# Side-chain changes in a minibinder against a Xanthomonadaceae DUF4286 protein

The surface covered by this 77-residue minibinder ran along a helical stretch of the target, through a short loop and onto a strand, mixing exposed arginines with leucines and alanines. The target was a DUF4286 domain-containing protein from Xanthomonadaceae. All structures and outcomes came from computation, and none was measured in the laboratory.

Target sequence: MSVVYEVNLAVDREIAVEYRDWLIAHVQEMLTLPGFTGARLMETVPDQADAAETVFCTQYELVDQAALDEYLRVHSARMRADGLSRFGDRFRSSRRVLRDLDRY

Starting binder, which served as the first lead: MKLFEPIAVELEGYLFEYVPAYKKDGKYYAMLYVYDLEKGFSEEKQYRVELDEDGKEYKIEDEEAKELFEKLVEKVR

Modelled complex:
């Protein structure tokens, strides 16, 4: 059963353009990893026009839970290191794992 | 000096991901991500680890995270 690995990235507005450019490339790199079958890069619609943060949302589709488990055990630390070293504390991340129940 | 490299290890029912990351205001920071394997990989806890300038001493505010991180440090020495 496929899973979606969703990452939400709250990014200081001042660096949002640079972060987005980096994130596009980062998503492409993630798609080279075992079991990754697709991705969507989205921006959360802000509650206010002048919000201090821009929130990006990446949803990666993986072939199954075992592929996500492997990513977390084998690749995740390295993949996170790039963003953290480049942007420091100017972004915050959170994540969740989703399963498809149905598609309409 | 393994604390300057990314580390992933399973220990006592947890998966630990330690990511040395950035310098700010003369201090070094890393992130520690922890997964409770009984709950699967859907729940993740995040803690900031502060390192001294030599990377030999560390500080974590959360007492439970500190205990778990001590076990990680002991395993990777």

## Tyr33 to Phe and Glu44 to Thr

Changing Tyr33 to Phe and Glu44 to Thr lowered predicted affinity sharply. From a binder loop, Glu44 had formed salt bridges with target Arg80 and Arg95, whereas the short, neutral threonine made no lasting contact. Phe33 still lay against target Arg80, so lost charge pairing seemed the likelier cause, although neither change was tested alone.

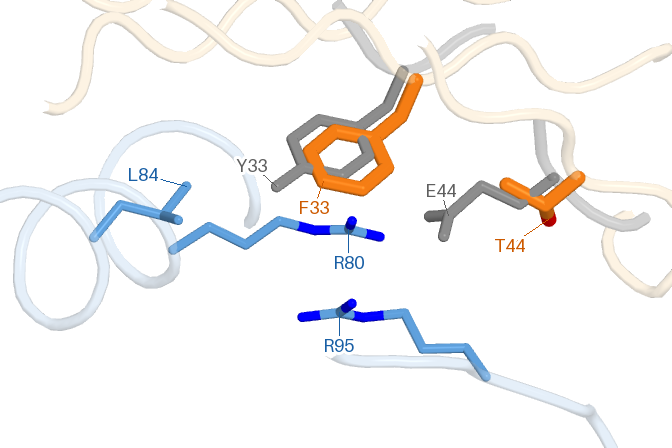
Tyr33 to Phe and Glu44 to Thr, with old side chains gray, new ones orange and target Arg80, Leu84 and Arg95 blue. Here and below, any dashes link polar atoms that lie close in one sampled model; the text goes by what most predictions agree on, which may be fewer bonds.

## Ala21 to Gln and Arg48 to Tyr

The mutant carrying Ala21 to Gln and Arg48 to Tyr ranked lower than the current lead. On the binder's second strand, Gln21 met target Leu84 as alanine had, but a polar amide may have suited that hydrophobic partner less well. On the fourth strand, Tyr48 lost the arginine's faint contact with target Asp89.

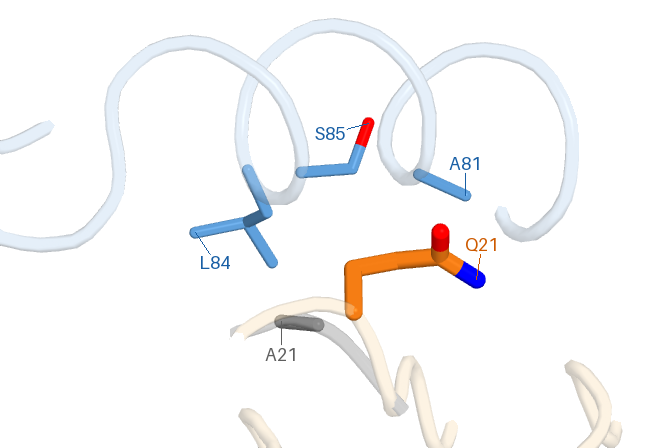
Ala21 to Gln beside target Ala81, Leu84 and Ser85.

## Leu15 to Asp and Val19 to Ile

Predicted affinity fell with Leu15 to Asp and Val19 to Ile, both on the second strand. Ile19 kept the valine's contacts with target Ala77, Arg80, Ala81 and Leu84, while Asp15 gave up the leucine's hold on target Leu72 and Arg73. A carboxylate near that leucine, or extra bulk at binder position 19, could have been responsible.

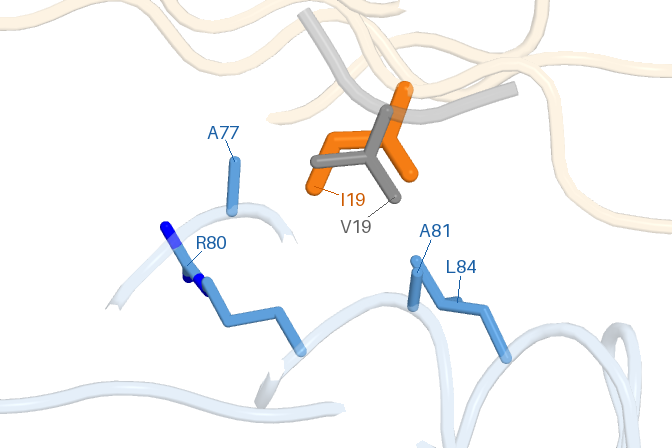
Val19 to Ile among target Ala77, Arg80, Ala81 and Leu84.

## Leu15 to Ile and Tyr22 to Thr

Leu15 to Ile with Tyr22 to Thr left the ranking about level, and the lead was kept. Ile15 no longer rested on target Leu72 and Arg73. Thr22 traded the ring's contacts with target Gly88 and Asp89 for a backbone hydrogen bond to Ser85, and binder Lys24 lost its salt bridge to Asp89. New packing by binder Ala8 and Glu17 may have compensated.

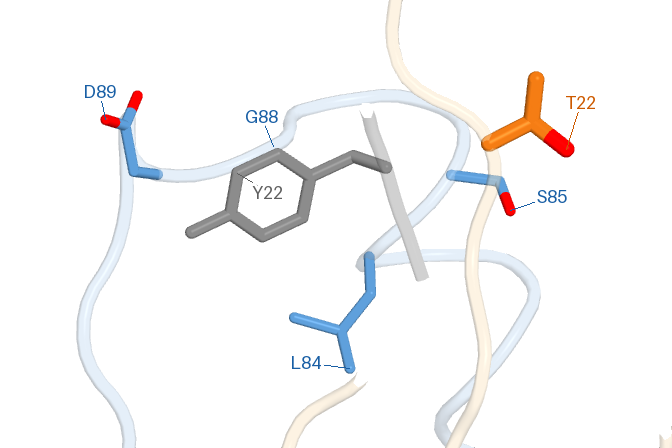
Tyr22 to Thr with target Leu84, Ser85, Gly88 and Asp89.

## Glu5 to Lys and Glu17 to Gln

With Glu5 to Lys and Glu17 to Gln, predicted affinity rose, and this mutant became the current lead. On the second strand, Glu17 had hydrogen-bonded to target Ser76. Gln17 kept that bond and added others to target Arg80 and the backbone of Leu72, plausibly because an amide can donate as well as accept. Binder position 5 stayed off the interface, though a contribution from its reversed charge could not be excluded.

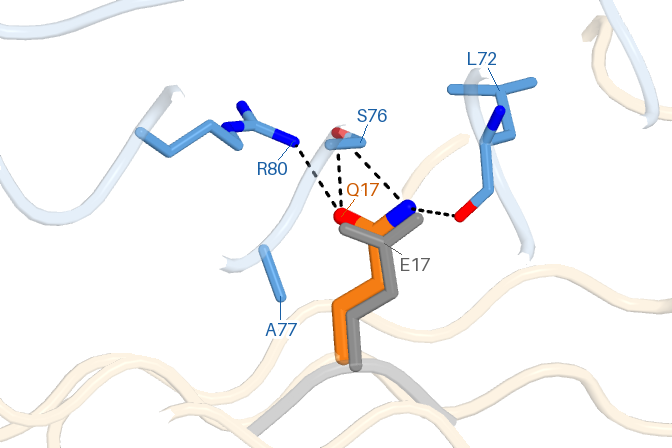
Glu17 to Gln facing target Leu72, Ser76, Ala77 and Arg80.

## Lys24 to Arg and Glu43 to Ser

Combining Lys24 to Arg with Glu43 to Ser gave a mutant that ranked far lower. Arg24 preserved the salt bridge to target Asp89 but not the lysine's packing against it, and Ser43, in a binder loop, lost a glancing contact with target Arg95. These small differences did not readily explain so large a drop.

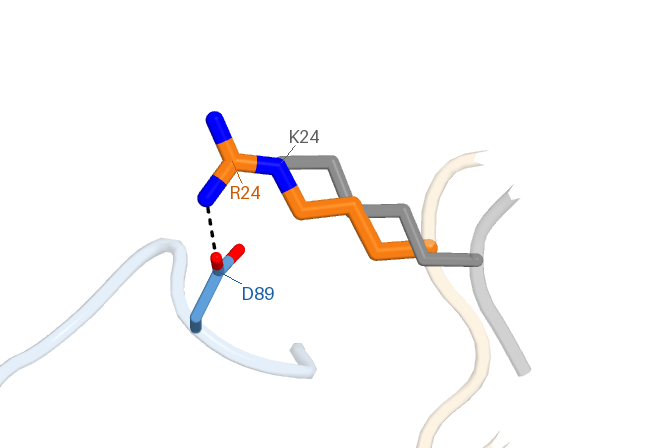
Lys24 to Arg next to target Asp89.

## Tyr22 to Asn and Tyr33 to Gln

Tyr22 to Asn and Tyr33 to Gln brought a steep fall in predicted affinity. Asn22 contacted target Ser85 in place of Gly88 and Asp89, much as threonine had in a tolerated mutant. Suspicion therefore fell on the third strand, where Tyr33 had lain against target Arg80 and Leu84. Gln33 hydrogen-bonded to Arg80 but lost Leu84 and offered no aromatic face.

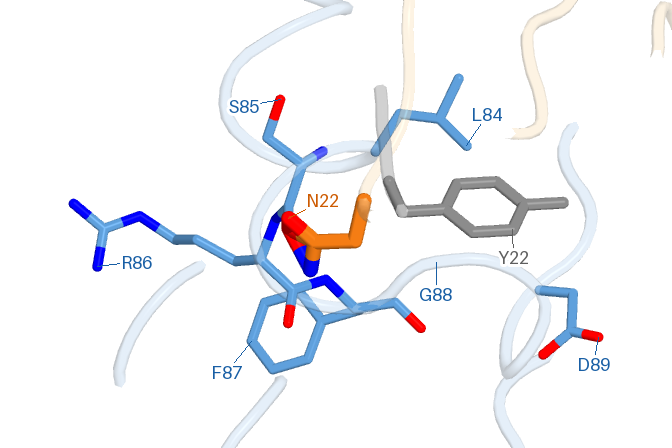
Tyr22 to Asn alongside the target segment from Leu84 to Asp89.

## Ala21 to Leu and Tyr22 to Val

After the neighbouring changes Ala21 to Leu and Tyr22 to Val, the design ranked lower. Leu21 found no partner beyond target Leu84, which alanine already reached. Val22 lost target Gly88 and Asp89 without gaining the Ser85 bond seen with threonine. Either the added bulk or the uncompensated loss may have mattered.

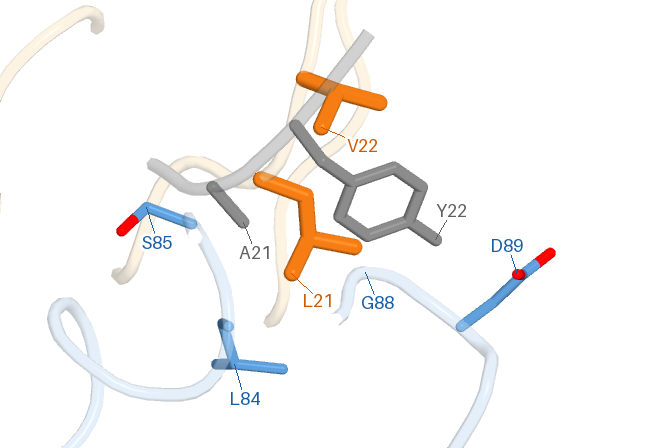
Ala21 to Leu and Tyr22 to Val near target Leu84, Ser85, Gly88 and Asp89.

## Pro6 to Asn and Gln17 to Asn

Changing Pro6 to Asn and Gln17 to Asn made little difference to predicted affinity, and neither was adopted. Asn6, in a binder loop, kept contact with target Ala77 but not Arg78. The shorter amide of Asn17 still bonded to target Ser76 and the Leu72 backbone while missing Arg80, which suggested that this last bond was dispensable.

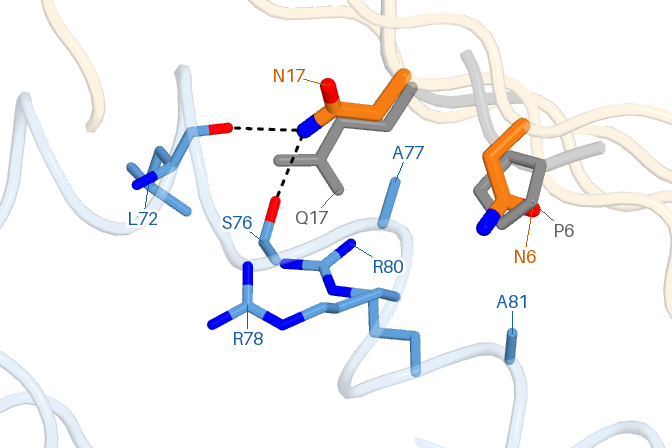
Pro6 to Asn and Gln17 to Asn with target Leu72, Ser76, Ala77, Arg78 and Arg80.

## Phe41 to Tyr and Glu44 to Asp

The loop changes Phe41 to Tyr and Glu44 to Asp put the mutant far below the current lead. Phe41 had nestled against target Asp69, Leu72 and Arg73, with a backbone hydrogen bond to Arg95, but Tyr41 retained only Leu72. Asp44 lost the glutamate's contacts with target Arg80 and Arg95. The loop apparently needed a precise fit, which an added hydroxyl or a shorter acid could upset.

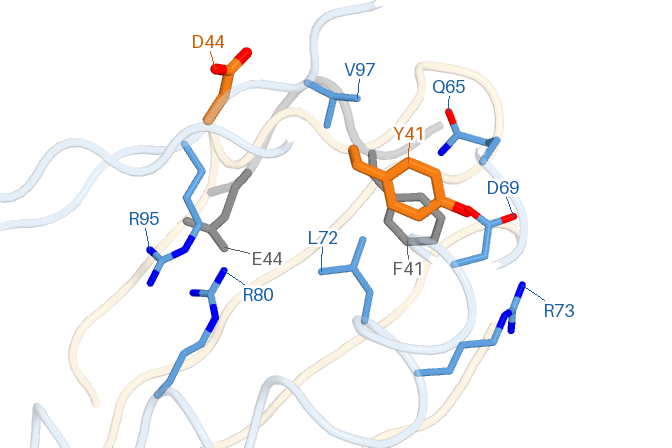
Phe41 to Tyr and Glu44 to Asp with target Asp69, Leu72, Arg73, Arg80 and Arg95.

## Ala8 to Ile and Leu15 to Phe

The mutant with Ala8 to Ile and Leu15 to Phe ranked higher and took over as the current lead. On the first strand, Ile8 grazed target Ala77 as well as Arg73. Phe15 leaned on target Arg73 but gave up Leu72, and binder Pro6 lost its contacts. An aromatic ring can lie favorably along an arginine, which may have helped, but the contacts did not clearly account for the gain.

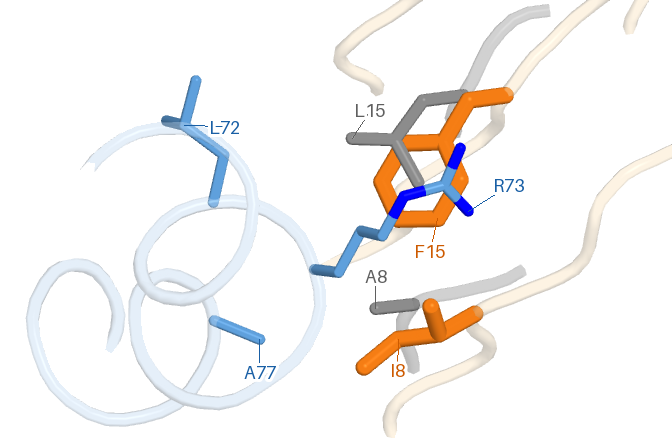
Ala8 to Ile and Leu15 to Phe beside target Leu72, Arg73 and Ala77.

## Pro6 to Ile and Phe16 to Leu

Pro6 to Ile and Phe16 to Leu raised predicted affinity, and both were carried into the current lead. Ile6 settled against target Ala77, which the proline no longer reached, while binder position 16 had no stable partner before or after. Covering the alanine's methyl group was the visible explanation, though Leu16 may have acted indirectly.

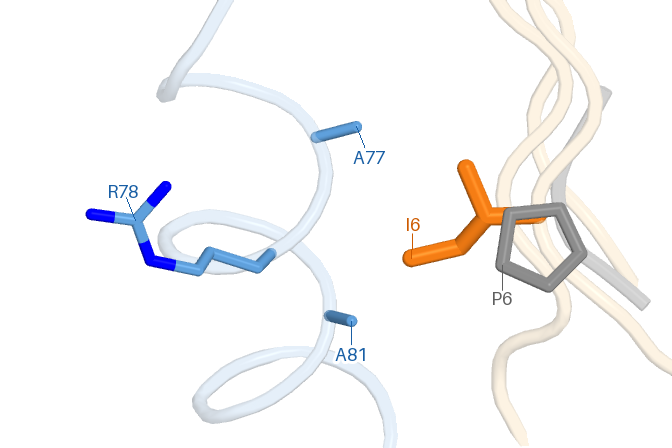
Pro6 to Ile near target Ala77, Arg78 and Ala81.

## Ile6 to Leu and Gln17 to Lys

With Ile6 to Leu and Gln17 to Lys, the ranking dropped a long way. Lys17 kept the hydrogen bonds to target Leu72 and Ser76, but set a positive charge beside Arg80, which lost its bonds to binder position 17 and Tyr35. Leu6 still met target Ala77 and added Arg78, so repulsion was probably the larger problem.

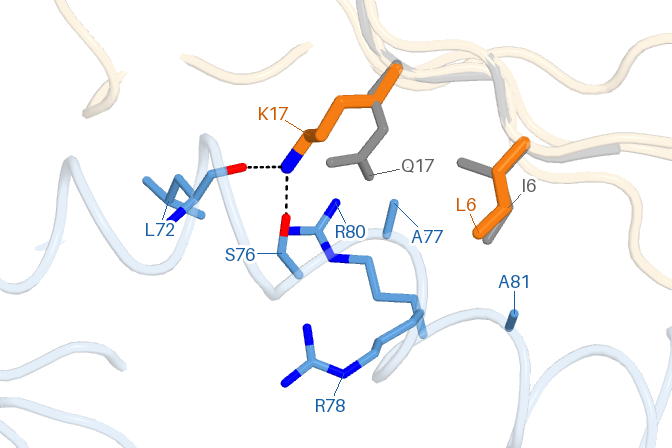
Ile6 to Leu and Gln17 to Lys with target Leu72, Ser76, Ala77, Arg78 and Arg80.

## Leu3 to Phe and Ile6 to Leu

Leu3 to Phe together with Ile6 to Leu reduced predicted affinity. Neither residue at binder loop position 3 engaged the target, and Leu6 touched target Ala77 as isoleucine had. The contacts left this result unexplained.

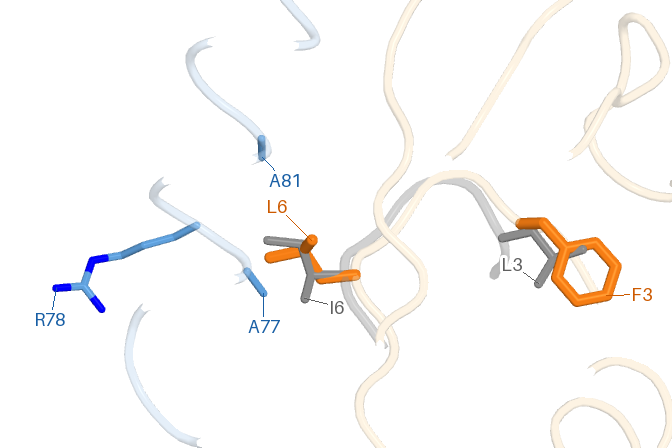
Leu3 to Phe and Ile6 to Leu, shown with target Ala77, Arg78 and Ala81.

## Ile6 to Gln and Lys24 to Tyr

Pairing Ile6 to Gln with Lys24 to Tyr produced a lower-ranking mutant. Gln6 remained against target Ala77, while the uncharged Tyr24 lost the packing and salt bridge with target Asp89. That bridge had vanished earlier without a net cost, so the lost packing or the more polar residue at binder position 6 may also have counted.

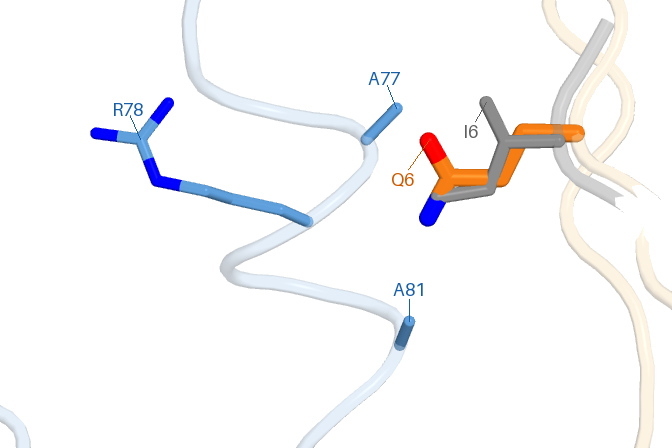
Ile6 to Gln beside target Ala77, Arg78 and Ala81.

## Ile6 to Met and Glu44 to Asp

On changing Ile6 to Met and Glu44 to Asp, predicted affinity fell. Met6 maintained the contact with target Ala77. Asp44 paired with target Arg80 but no longer with Arg95, which took a hydrogen bond from binder Gln46 instead. As before, aspartate seemed too short to span the arginines.

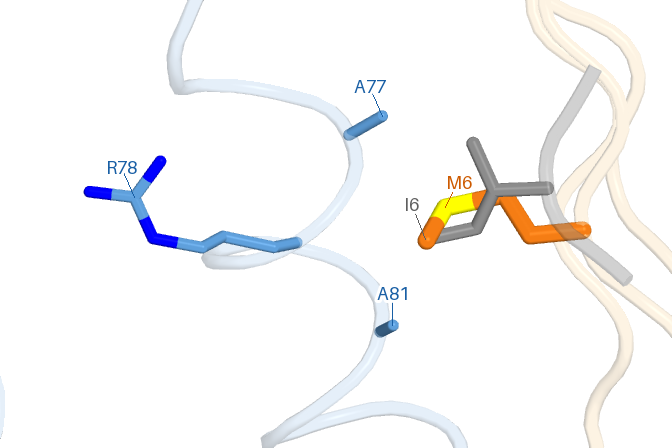
Ile6 to Met with target Ala77, Arg78 and Ala81.

## Ile6 to Ala and Tyr33 to Gln

The mutant bearing Ile6 to Ala and Tyr33 to Gln ranked much lower. Ala6 only brushed target Ala77, Gln33 scarcely reached target Arg80, and binder Gln17 lost its bond to the target's Leu72 backbone. Both changes removed nonpolar surface, which probably loosened the fit.

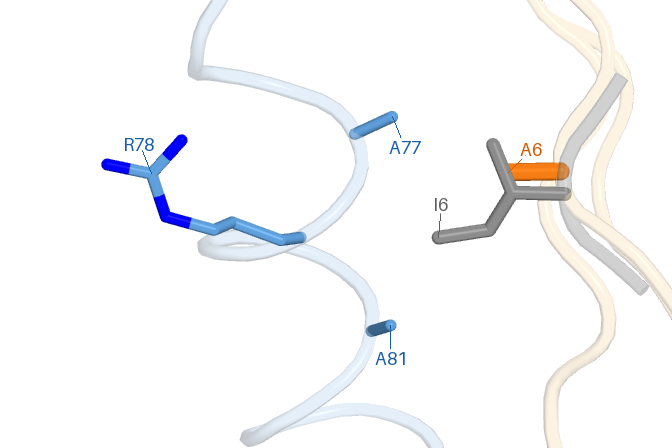
Ile6 to Ala near target Ala77, Arg78 and Ala81.

## Tyr33 to Glu and Phe41 to His

Tyr33 to Glu and Phe41 to His sent predicted affinity far down. Glu33 replaced the ring's packing with salt bridges to target Arg80 and Arg95. His41 left target Leu72 and Arg73, hydrogen-bonding to Gln65 and Asp69 and touching Val97. The new polar contacts apparently could not make up for the packing of the original rings.

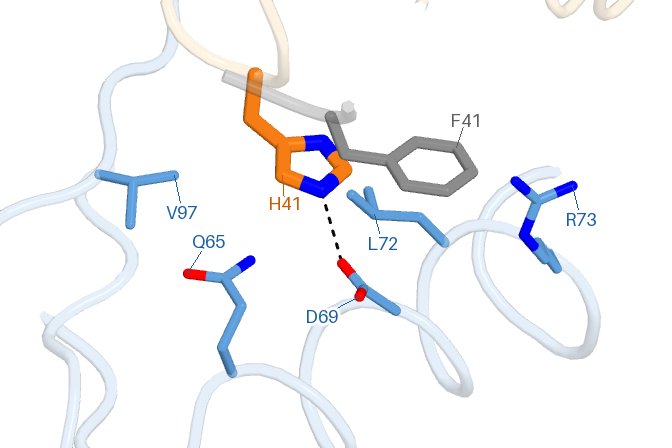
Phe41 to His among target Gln65, Asp69, Leu72, Arg73 and Val97.

## The final design and what the predictions favored

The best design was the lead established by Pro6 to Ile and Phe16 to Leu, which also carried Glu5 to Lys, Ala8 to Ile, Leu15 to Phe and Glu17 to Gln. It ranked far higher than the start, and its interface was predicted with confidence.

Final binder: MKLFKIIIVELEGYFLQYVPAYKKDGKYYAMLYVYDLEKGFSEEKQYRVELDEDGKEYKIEDEEAKELFEKLVEKVR

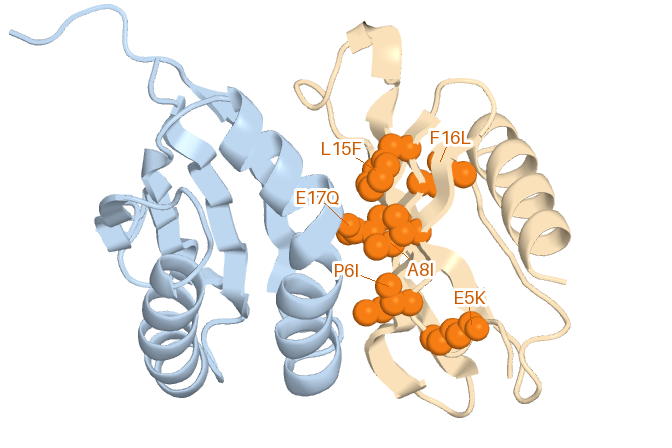
The final complex, with the target pale blue, the binder pale orange and side chains that differ from the start as orange spheres.

Because changes came in pairs, preferences at single positions remained inferences. Around target Arg80 and Arg95, the predictions favored a tyrosine at binder position 33 and the full reach of glutamate at 44. Near target Leu72, Arg73 and Ser76, they favored phenylalanines at binder positions 15 and 41 and a neutral amide at 17. Further along the helix, the best design covered target Ala77, Ala81 and Leu84 with its own nonpolar Ile6, Val19, Ala21 and Met31, while binder Tyr22 and Lys24 met the target loop at Asp89.

The predictions argued against a positive charge at binder position 17, an acid at 15, larger residues at 21, replacing the lysine at 24 and shortening the side chain at 44. They also strongly disfavored mutants with more polar replacements at 33 or 41, even when these formed new hydrogen bonds or salt bridges.